# Designing a minibinder for a response regulatory domain

The target is a response regulatory domain-containing protein from Rhodospirillales.

Target sequence: MVIDDERTVLQALNLLLEMWGYRVVTAESEGEAVDRLSIAGETPHAILADYRLREGRTGVQAIDRIRAESGAEVPGVIITGDTSTEGLRDARARGLTVLQKPVLPPHLQAVLTKVLREQPAGTA

Starting binder: GSYRYEIYTSIFKSEKEFLLYLKIMGVLLFNIPFEEFSDKNAYDIIMKNFKREKKKGFKIGPGVYLDKLELKDNTVTLTVRKEQ

The two are predicted to dock like this:
């Protein structure tokens, strides 16, 4: 699952992840993310979300909601352009990995490989 | 410290997939719309933007810089420097 309110970046991330062989569900908001996952009928193996979303919402809030609705501790990666201690504390308190902008494709690939390796069992 | 990423073109299924990777990298690193790219100009656009950003220090995080981007032979090389 990828959540980013910037359509150009969302498209780029979608194409990159598909190139690496991942199945990707995209959303521009927390609400759209929840709706699209409900339609897909699957719990995502990982969530990649921008920290700052529209209308003051955060990717951390989106991950919290998806975890609550799925009943699973879905691993997450927060993408941020901001290194403020508050944003980092939010992500770390939930056991989320933080990736700083700009996103380097080989760095993202390494992070996702590590995150998904720690959750290999029992998923389709 | 300094570290680097090496991406070999042989890991891609085709030249077209490699060129798509370059376009994606241009979008993510430089915020260039996909519409600016063609298969013929992707390399030149990326190198032009990298050279421009490097003149002022291409900062990709607090104390983190992208020092080198090479698109050479069958390899894409990214060199990242992290200052103390």
């Amino acid at each position: 699952m990828v959540i980013d309110d910037e359509r150009t970046v969302l498209q780029a991330l979608n194409l990159l992840l598909e190139m690496w062989g991942y199945r990707v569900v995209t959303a521009e908001s927390e609400g759209e993310a929840v709706d699209r996952l409900s339609i897909a009928g699957e719990t995502p193996h990982a969530i990649l979300a921008d920290y700052r979303l529209r209308e003051g919402r955060t990717g951390v809030q989106a991950i919290d909601r998806i975890r609550a609705e799925s009943g699973a501790e879905v691993p997450g990666v927060i993408i941020t352009g901001d290194t403020s201690t508050e944003g980092l504390r939010d992500a770390r308190a939930r056991g989320l990995t933080v990736l700083q902008k700009p996103v380097l494709p080989p760095h993202l690939q390494a992070v996702l490989t590590k995150v998904l390796r720690e959750q290999p069992a029992g998923t389709a | 410290g300094s570290y680097r990423y090496e991406i070999y073109t042989s890991i891609f299924k085709s030249e077209k997939e490699f060129l798509l990777y370059l376009k994606i990298m241009g979008v993510l690193l430089f915020n260039i719309p996909f519409e600016e790219f063609s298969d013929k100009n992707a390399y030149d656009i990326i190198m032009k933007n990298f050279k421009r950003e490097k003149k002022k220090g291409f900062k990709i995080g607090p104390g983190v810089y992208l020092d080198k981007l090479e698109l050479k032979d069958n390899t894409v090389t990214l060199t990242v420097r992290k200052e103390q």

All structures and binding outcomes here are computational predictions, and none has been measured.

## The first helix and the flanking loops

Mutant 1. What does I7H+Y21I+F34A do to the starting binder?

Result: Predicted binding is much weaker, so the start remains the running best. Y21, on the binder's first helix, lay against target L16, M19 and P105, while loop residue F34 covered target Q11, A12 and L15. The mutant cannot be placed reliably, perhaps because it loses both rings.

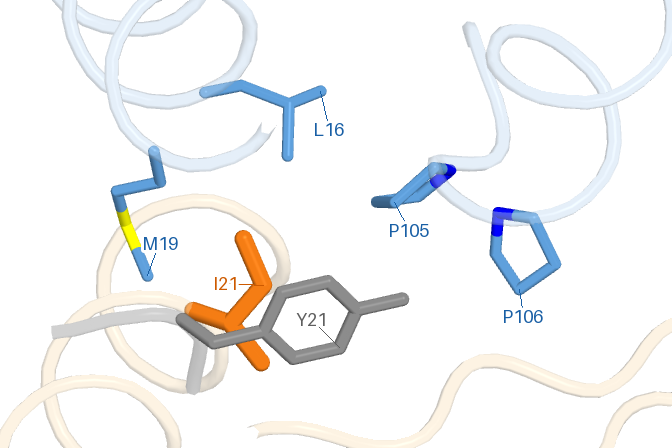
Y21I beside target L16, M19 and P105, with the old side chain gray, the new one orange and target residues blue. Each close-up shows one of several predicted models, with close polar atoms joined by dashes; the discussion ignores those that don't recur across predictions.

Mutant 2. How does Y5A+I60F, in the first strand and a loop, compare?

Result: Predicted affinity increases, and this becomes the running best. F60 keeps the contact I60 had with target P102 and also reaches target L104. A5 gives up target P106, but binder Y8 now meets target P106 and H107. Either mutation could be responsible.

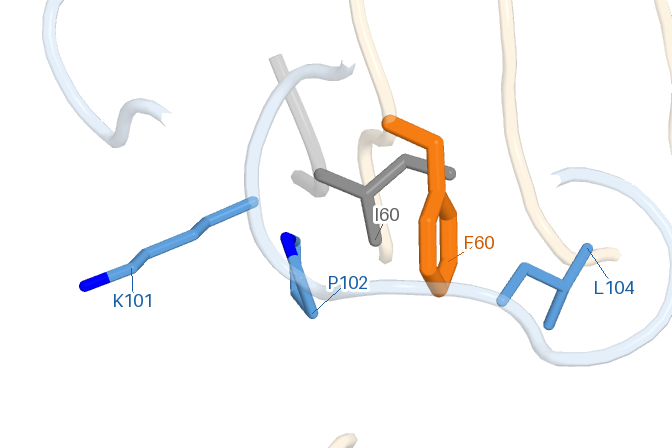
I60F near target K101, P102 and L104.

Mutant 3. What follows from F34I+K82I, in a loop and the third strand?

Result: Predicted binding is about the same, and neither mutation is kept. I34 only grazes target T8 and L15, and position 82 loses a marginal contact with target H107. The F34 ring therefore seems replaceable, at least in this pairing.

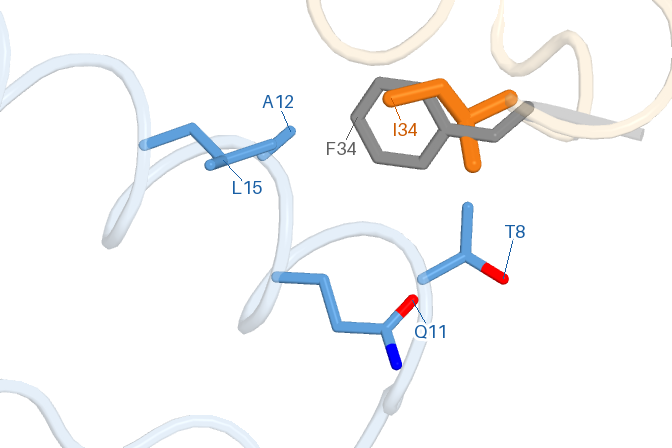
F34I beside target T8, Q11, A12 and L15.

Mutant 4. How does the running best respond to F12M+I24F+P33Q+F60M?

Result: The modelled interaction gets much weaker, with no dependable binding arrangement. Binder I24 sat among target A12, L15 and L16, where a ring may be too bulky. The mutant also removes the rings facing target M19, P102 and L104, so the cause is uncertain.

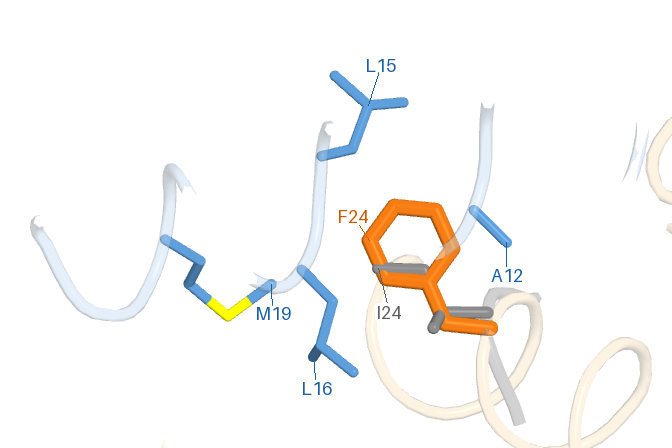
I24F among target A12, L15, L16 and M19.

Mutant 5. What happens when F34Y+F60Y adds a hydroxyl to two loop rings?

Result: Predicted affinity decreases. Y60 retains target P102 and L104 and adds a hydrogen bond to target H107, but Y34 keeps only target L15, losing Q11 and A12. A new hydrogen bond evidently need not offset lost packing.

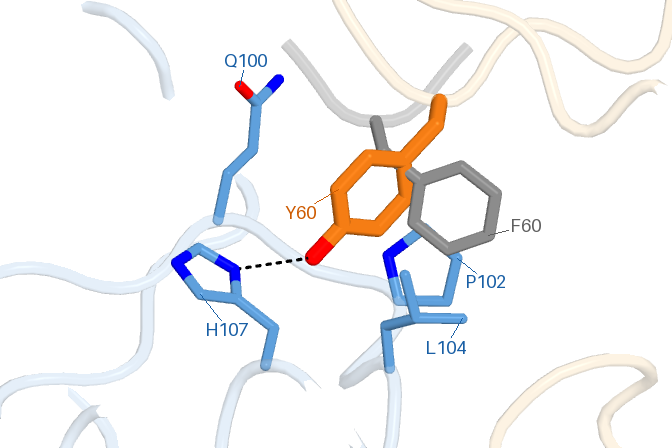
F60Y near target Q100, P102, L104 and H107.

Mutant 6. What is the effect of Y21M+I24G+F34L?

Result: The combination is computed to be strongly unfavorable, and no reliable complex emerges. All three original side chains lay against the target helix running from T8 to M19. Glycine probably leaves a cavity there and may also loosen the binder's own helix.

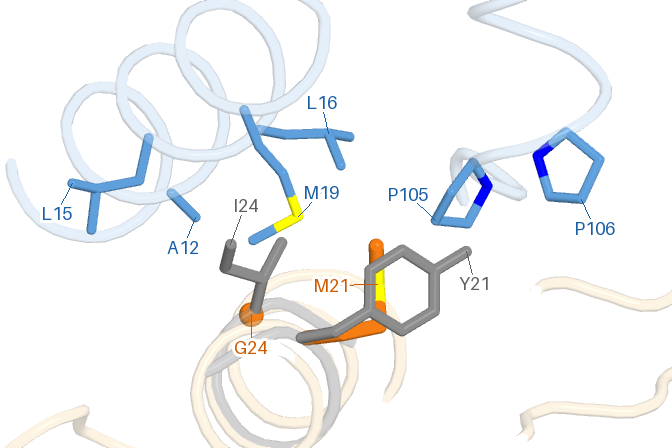
Y21M+I24G laid onto the earlier design's pose, near target A12, L16, M19 and P105.

Mutant 7. How does I24F+F34L+K59I fare?

Result: Predicted binding is far weaker, and the binder's placement is uncertain. K59 only brushed target P102, whereas I24 and F34 shared target A12 and L15. Both mutants containing I24F fare alike, which suggests crowding without isolating it.

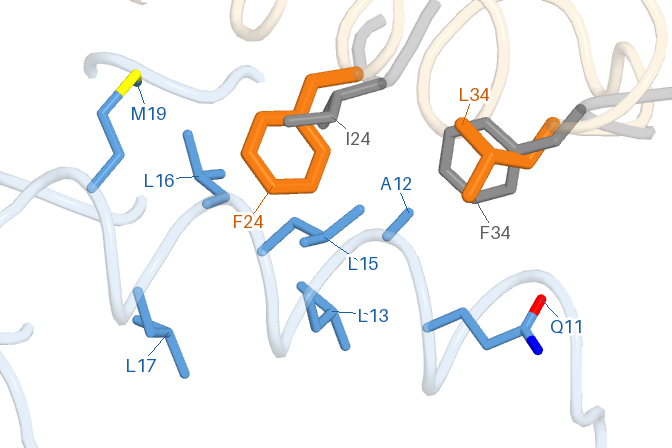
I24F+F34L beside target Q11, A12, L15 and L16.

## Around the target's P102 to P106 stretch

Mutant 8. What does L29K+F60P do?

Result: Predicted affinity drops sharply, leaving no trustworthy pose. Binder L29, on the first helix, and F60 both covered target L104. Lysine brings a charge to that nonpolar patch and proline restricts the loop's backbone, so either could disrupt it.

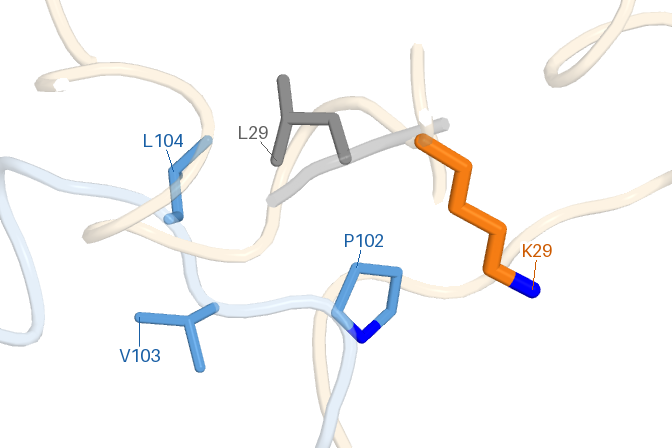
L29K laid onto the earlier design's pose, beside target P102, V103 and L104.

Mutant 9. What comes of shortening three side chains with Y8A+I24V+L29A?

Result: The modelled interaction gets much weaker. V24 keeps the same target partners, and A29 still meets target L104 while gaining a backbone hydrogen bond to target V103. A8 loses target H107, and other contacts come and go. These changes do not clearly explain so large a decline.

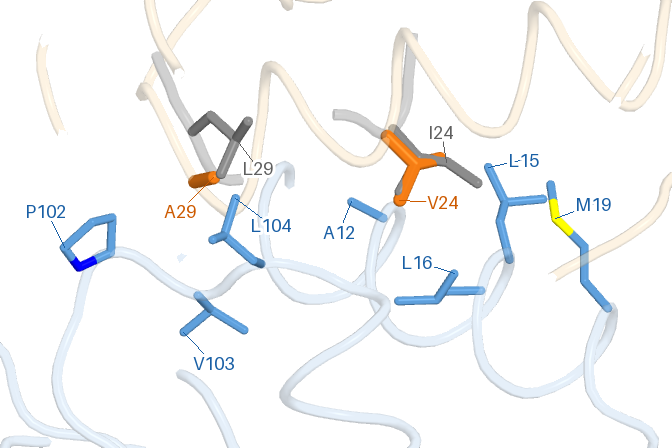
I24V+L29A with target A12, L15, L16, V103 and L104.

Mutant 10. How does S10F+I11T+F60V, in the first strand and a loop, compare?

Result: Predicted binding is stronger, and all three mutations enter the running best. F10 rests on target P106, where serine made no lasting contact. T11 stays off the target, V60 only skims the patch F60 covered, and binder P62 gains target Q100. Aromatic rings stack well on proline, making F10 a plausible but unproven source of the gain.

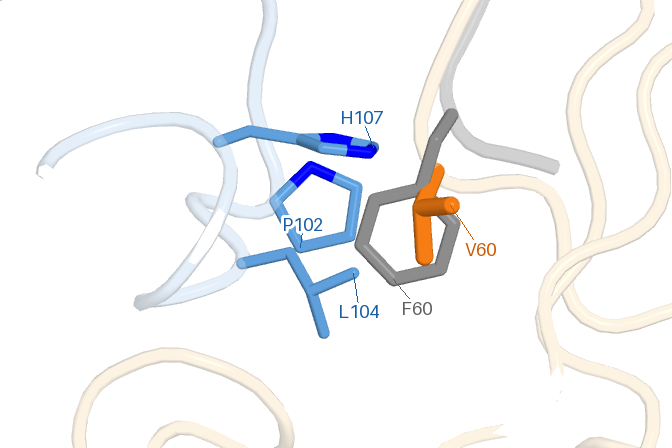
F60V near target P102, L104 and H107.

Mutant 11. What happens with F10S+M25H+L29E+F58L?

Result: The set is computed to be highly unfavorable, and the complex cannot be modelled with confidence. It removes the ring on target P106 and puts a carboxylate where L29 met target L104. Both mutations plausibly reduce nonpolar coverage of this stretch.

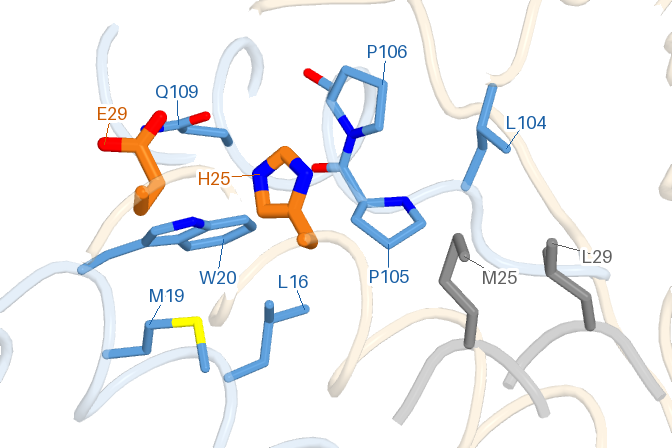
M25H+L29E laid onto the earlier design's pose, near target L16, L104, P105 and P106.

Mutant 12. What does Y21F+F34V+L78T+V80Y do?

Result: Predicted affinity decreases greatly. F21 preserves the tyrosine's contacts, and Y80 reaches target L104. However, T78 on the third strand lets go of target L104 and P106, and V34 merely grazes target Q11. Those losses seem likelier causes than the missing hydroxyl at position 21.

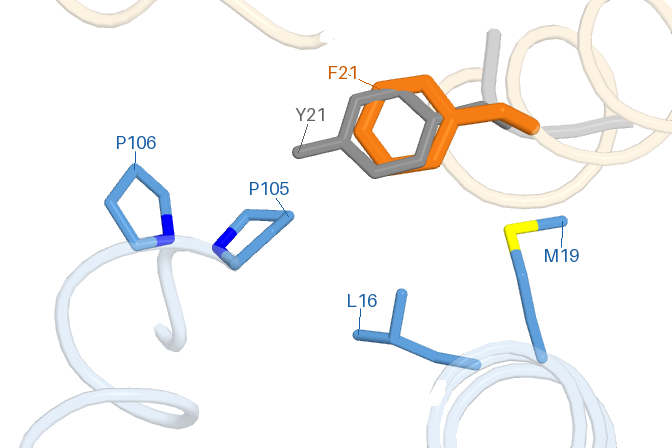
Y21F beside target L16, M19, P105 and P106.

## The face against the target helix

Mutant 13. How does the running best respond to I24V+F34G+V60F?

Result: Predicted binding is much weaker. The binder shifts, with V24 trading target L15 and L16 for L13, and binder V27 leaving target T8 and A12. F60 covers target P102 to L104, and the G34 backbone hydrogen-bonds to target E6. Shrinking positions 24 and 34 together may let the helix slide.

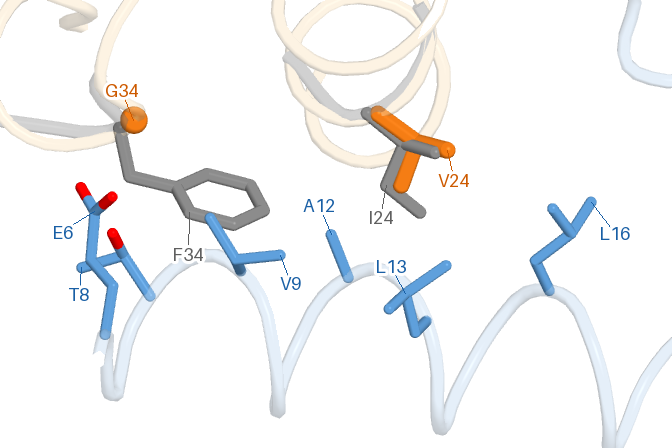
I24V+F34G near target E6, A12 and L13, with the old binder laid onto the new pose.

Mutant 14. What follows from I24T+V27A+V64R?

Result: The modelled interaction weakens greatly. T24 keeps the same target neighbors but brings a hydroxyl among their nonpolar side chains. A27 scarcely reaches target T8, V9 and A12, which valine covered, and position 64 remains peripheral. Poorer hydrophobic packing between the helices is a reasonable inference.

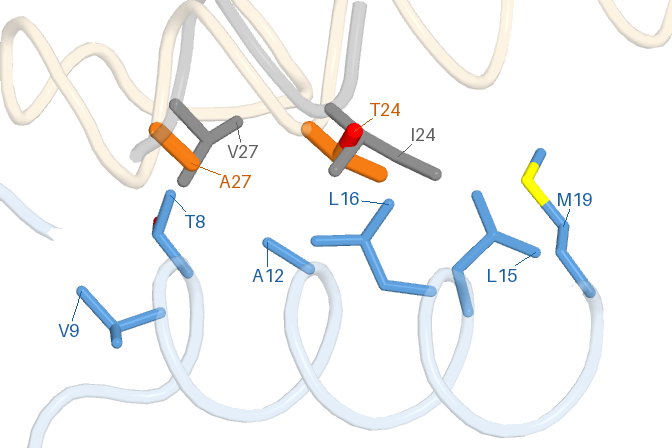
I24T+V27A along target T8, V9, A12, L15 and L16.

Mutant 15. How does L20F+I24L+L66P+L78V fare?

Result: Predicted affinity falls steeply. L24 and V78 keep their target partners and F20 adds target L15, though binder F34 loses target Q11 and A12 and binder V27 loses target V9. The contacts give no clear cause, but proline at 66 could distort the binder's second strand.

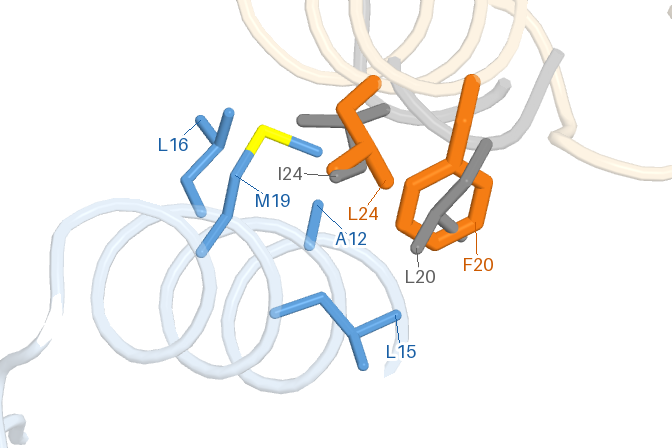
L20F+I24L beside target A12, L15, L16 and M19.

Mutant 16. What is the effect of L20D+Y21I+K59W+V80N?

Result: Predicted binding is far weaker, with no convincing docked arrangement. Binder L20 and Y21 both pressed against target M19, while K59 and V80 were marginal. A charge and a missing ring beside that methionine may explain the decline.

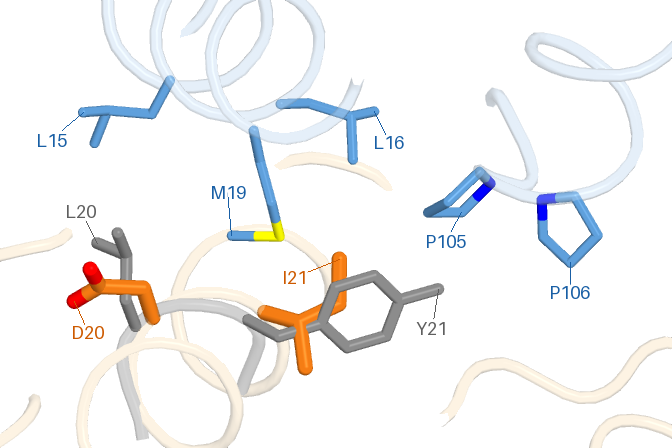
L20D+Y21I near target L15, L16, M19 and P105.

## The binder's sheet and target L104

Mutant 17. What does A5Y+G26L+I46L+L78F do?

Result: The combination is computed to be favorable and becomes the running best. F78 spans target L104 and P106 as leucine did, and binder L66 now settles against target L104. Y5, L26 and L46 make no persistent target contact. The larger ring may fill the site better, or replacing glycine may steady the first helix.

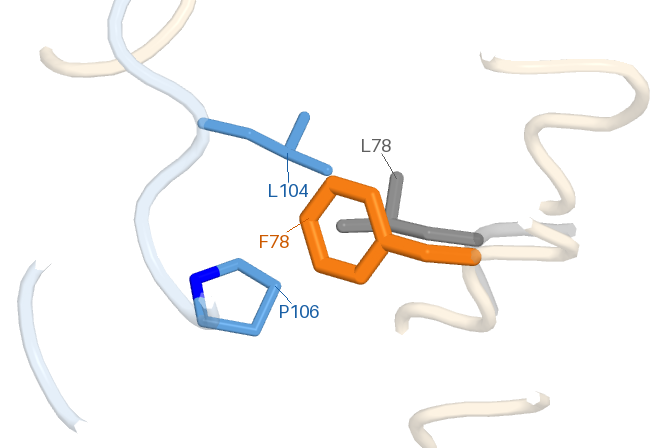
L78F beside target L104 and P106.

Mutant 18. How does L29R+F58W+L66R compare?

Result: The modelled interaction gets much weaker. R29 moves from target L104 to P102, W58 and R66 leave the interface, and binder F78 also loses target L104. Two arginines probably make poor surroundings for that leucine.

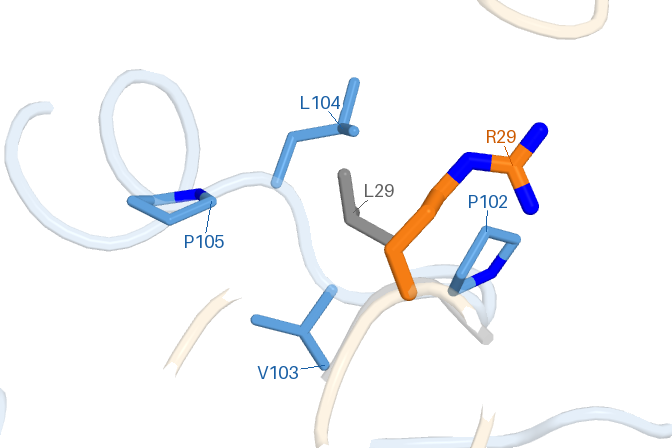
L29R near target P102, V103, L104 and P105.

## The whole interface

The overall best is mutant 17, with a confidently modelled interface and much stronger predicted binding than the start. It carries S10F+I11T+G26L+I46L+I60V+L78F, position 5 having returned to tyrosine.

Final binder: GSYRYEIYTFTFKSEKEFLLYLKIMLVLLFNIPFEEFSDKNAYDILMKNFKREKKKGFKVGPGVYLDKLELKDNTVTFTVRKEQ

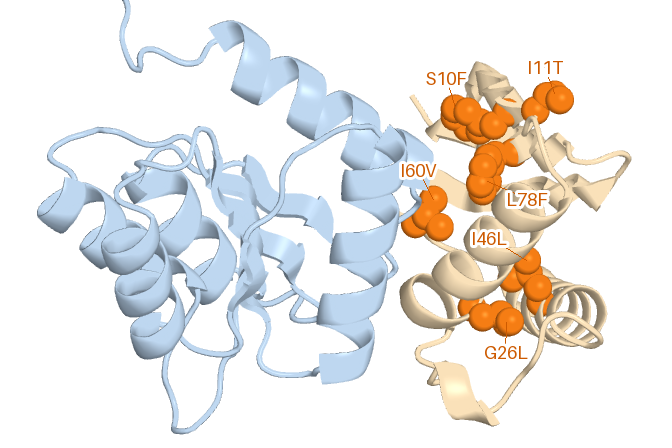
The final complex, with the target pale blue, the binder pale orange and side chains that differ from the start as orange spheres.

The predictions favor nonpolar coverage of two adjoining target surfaces. Against the target helix from T8 to M19, the binder uses aliphatic L20, I24, V27 and L28, flanked by aromatic F12 and F34, with the Y21 ring bridging to target P105. Every replacement of I24 or Y21 came with much weaker predicted binding, though always alongside other mutations. Position 34 tolerated isoleucine in one pairing.

Against target P102 to P106, the predictions favor leucines at binder positions 29 and 66 around target L104, aromatic rings at 8, 10 and 78 around target P106, and F58 on target P102. Position 60 can be phenylalanine or valine, depending on context. They disfavor combinations that put charged or polar side chains on these patches, shrink the central helix contacts, or introduce glycine into the helix or proline into the sheet. No mutant that gained a hydrogen bond to the target improved predicted affinity, so close hydrophobic packing appears to come first.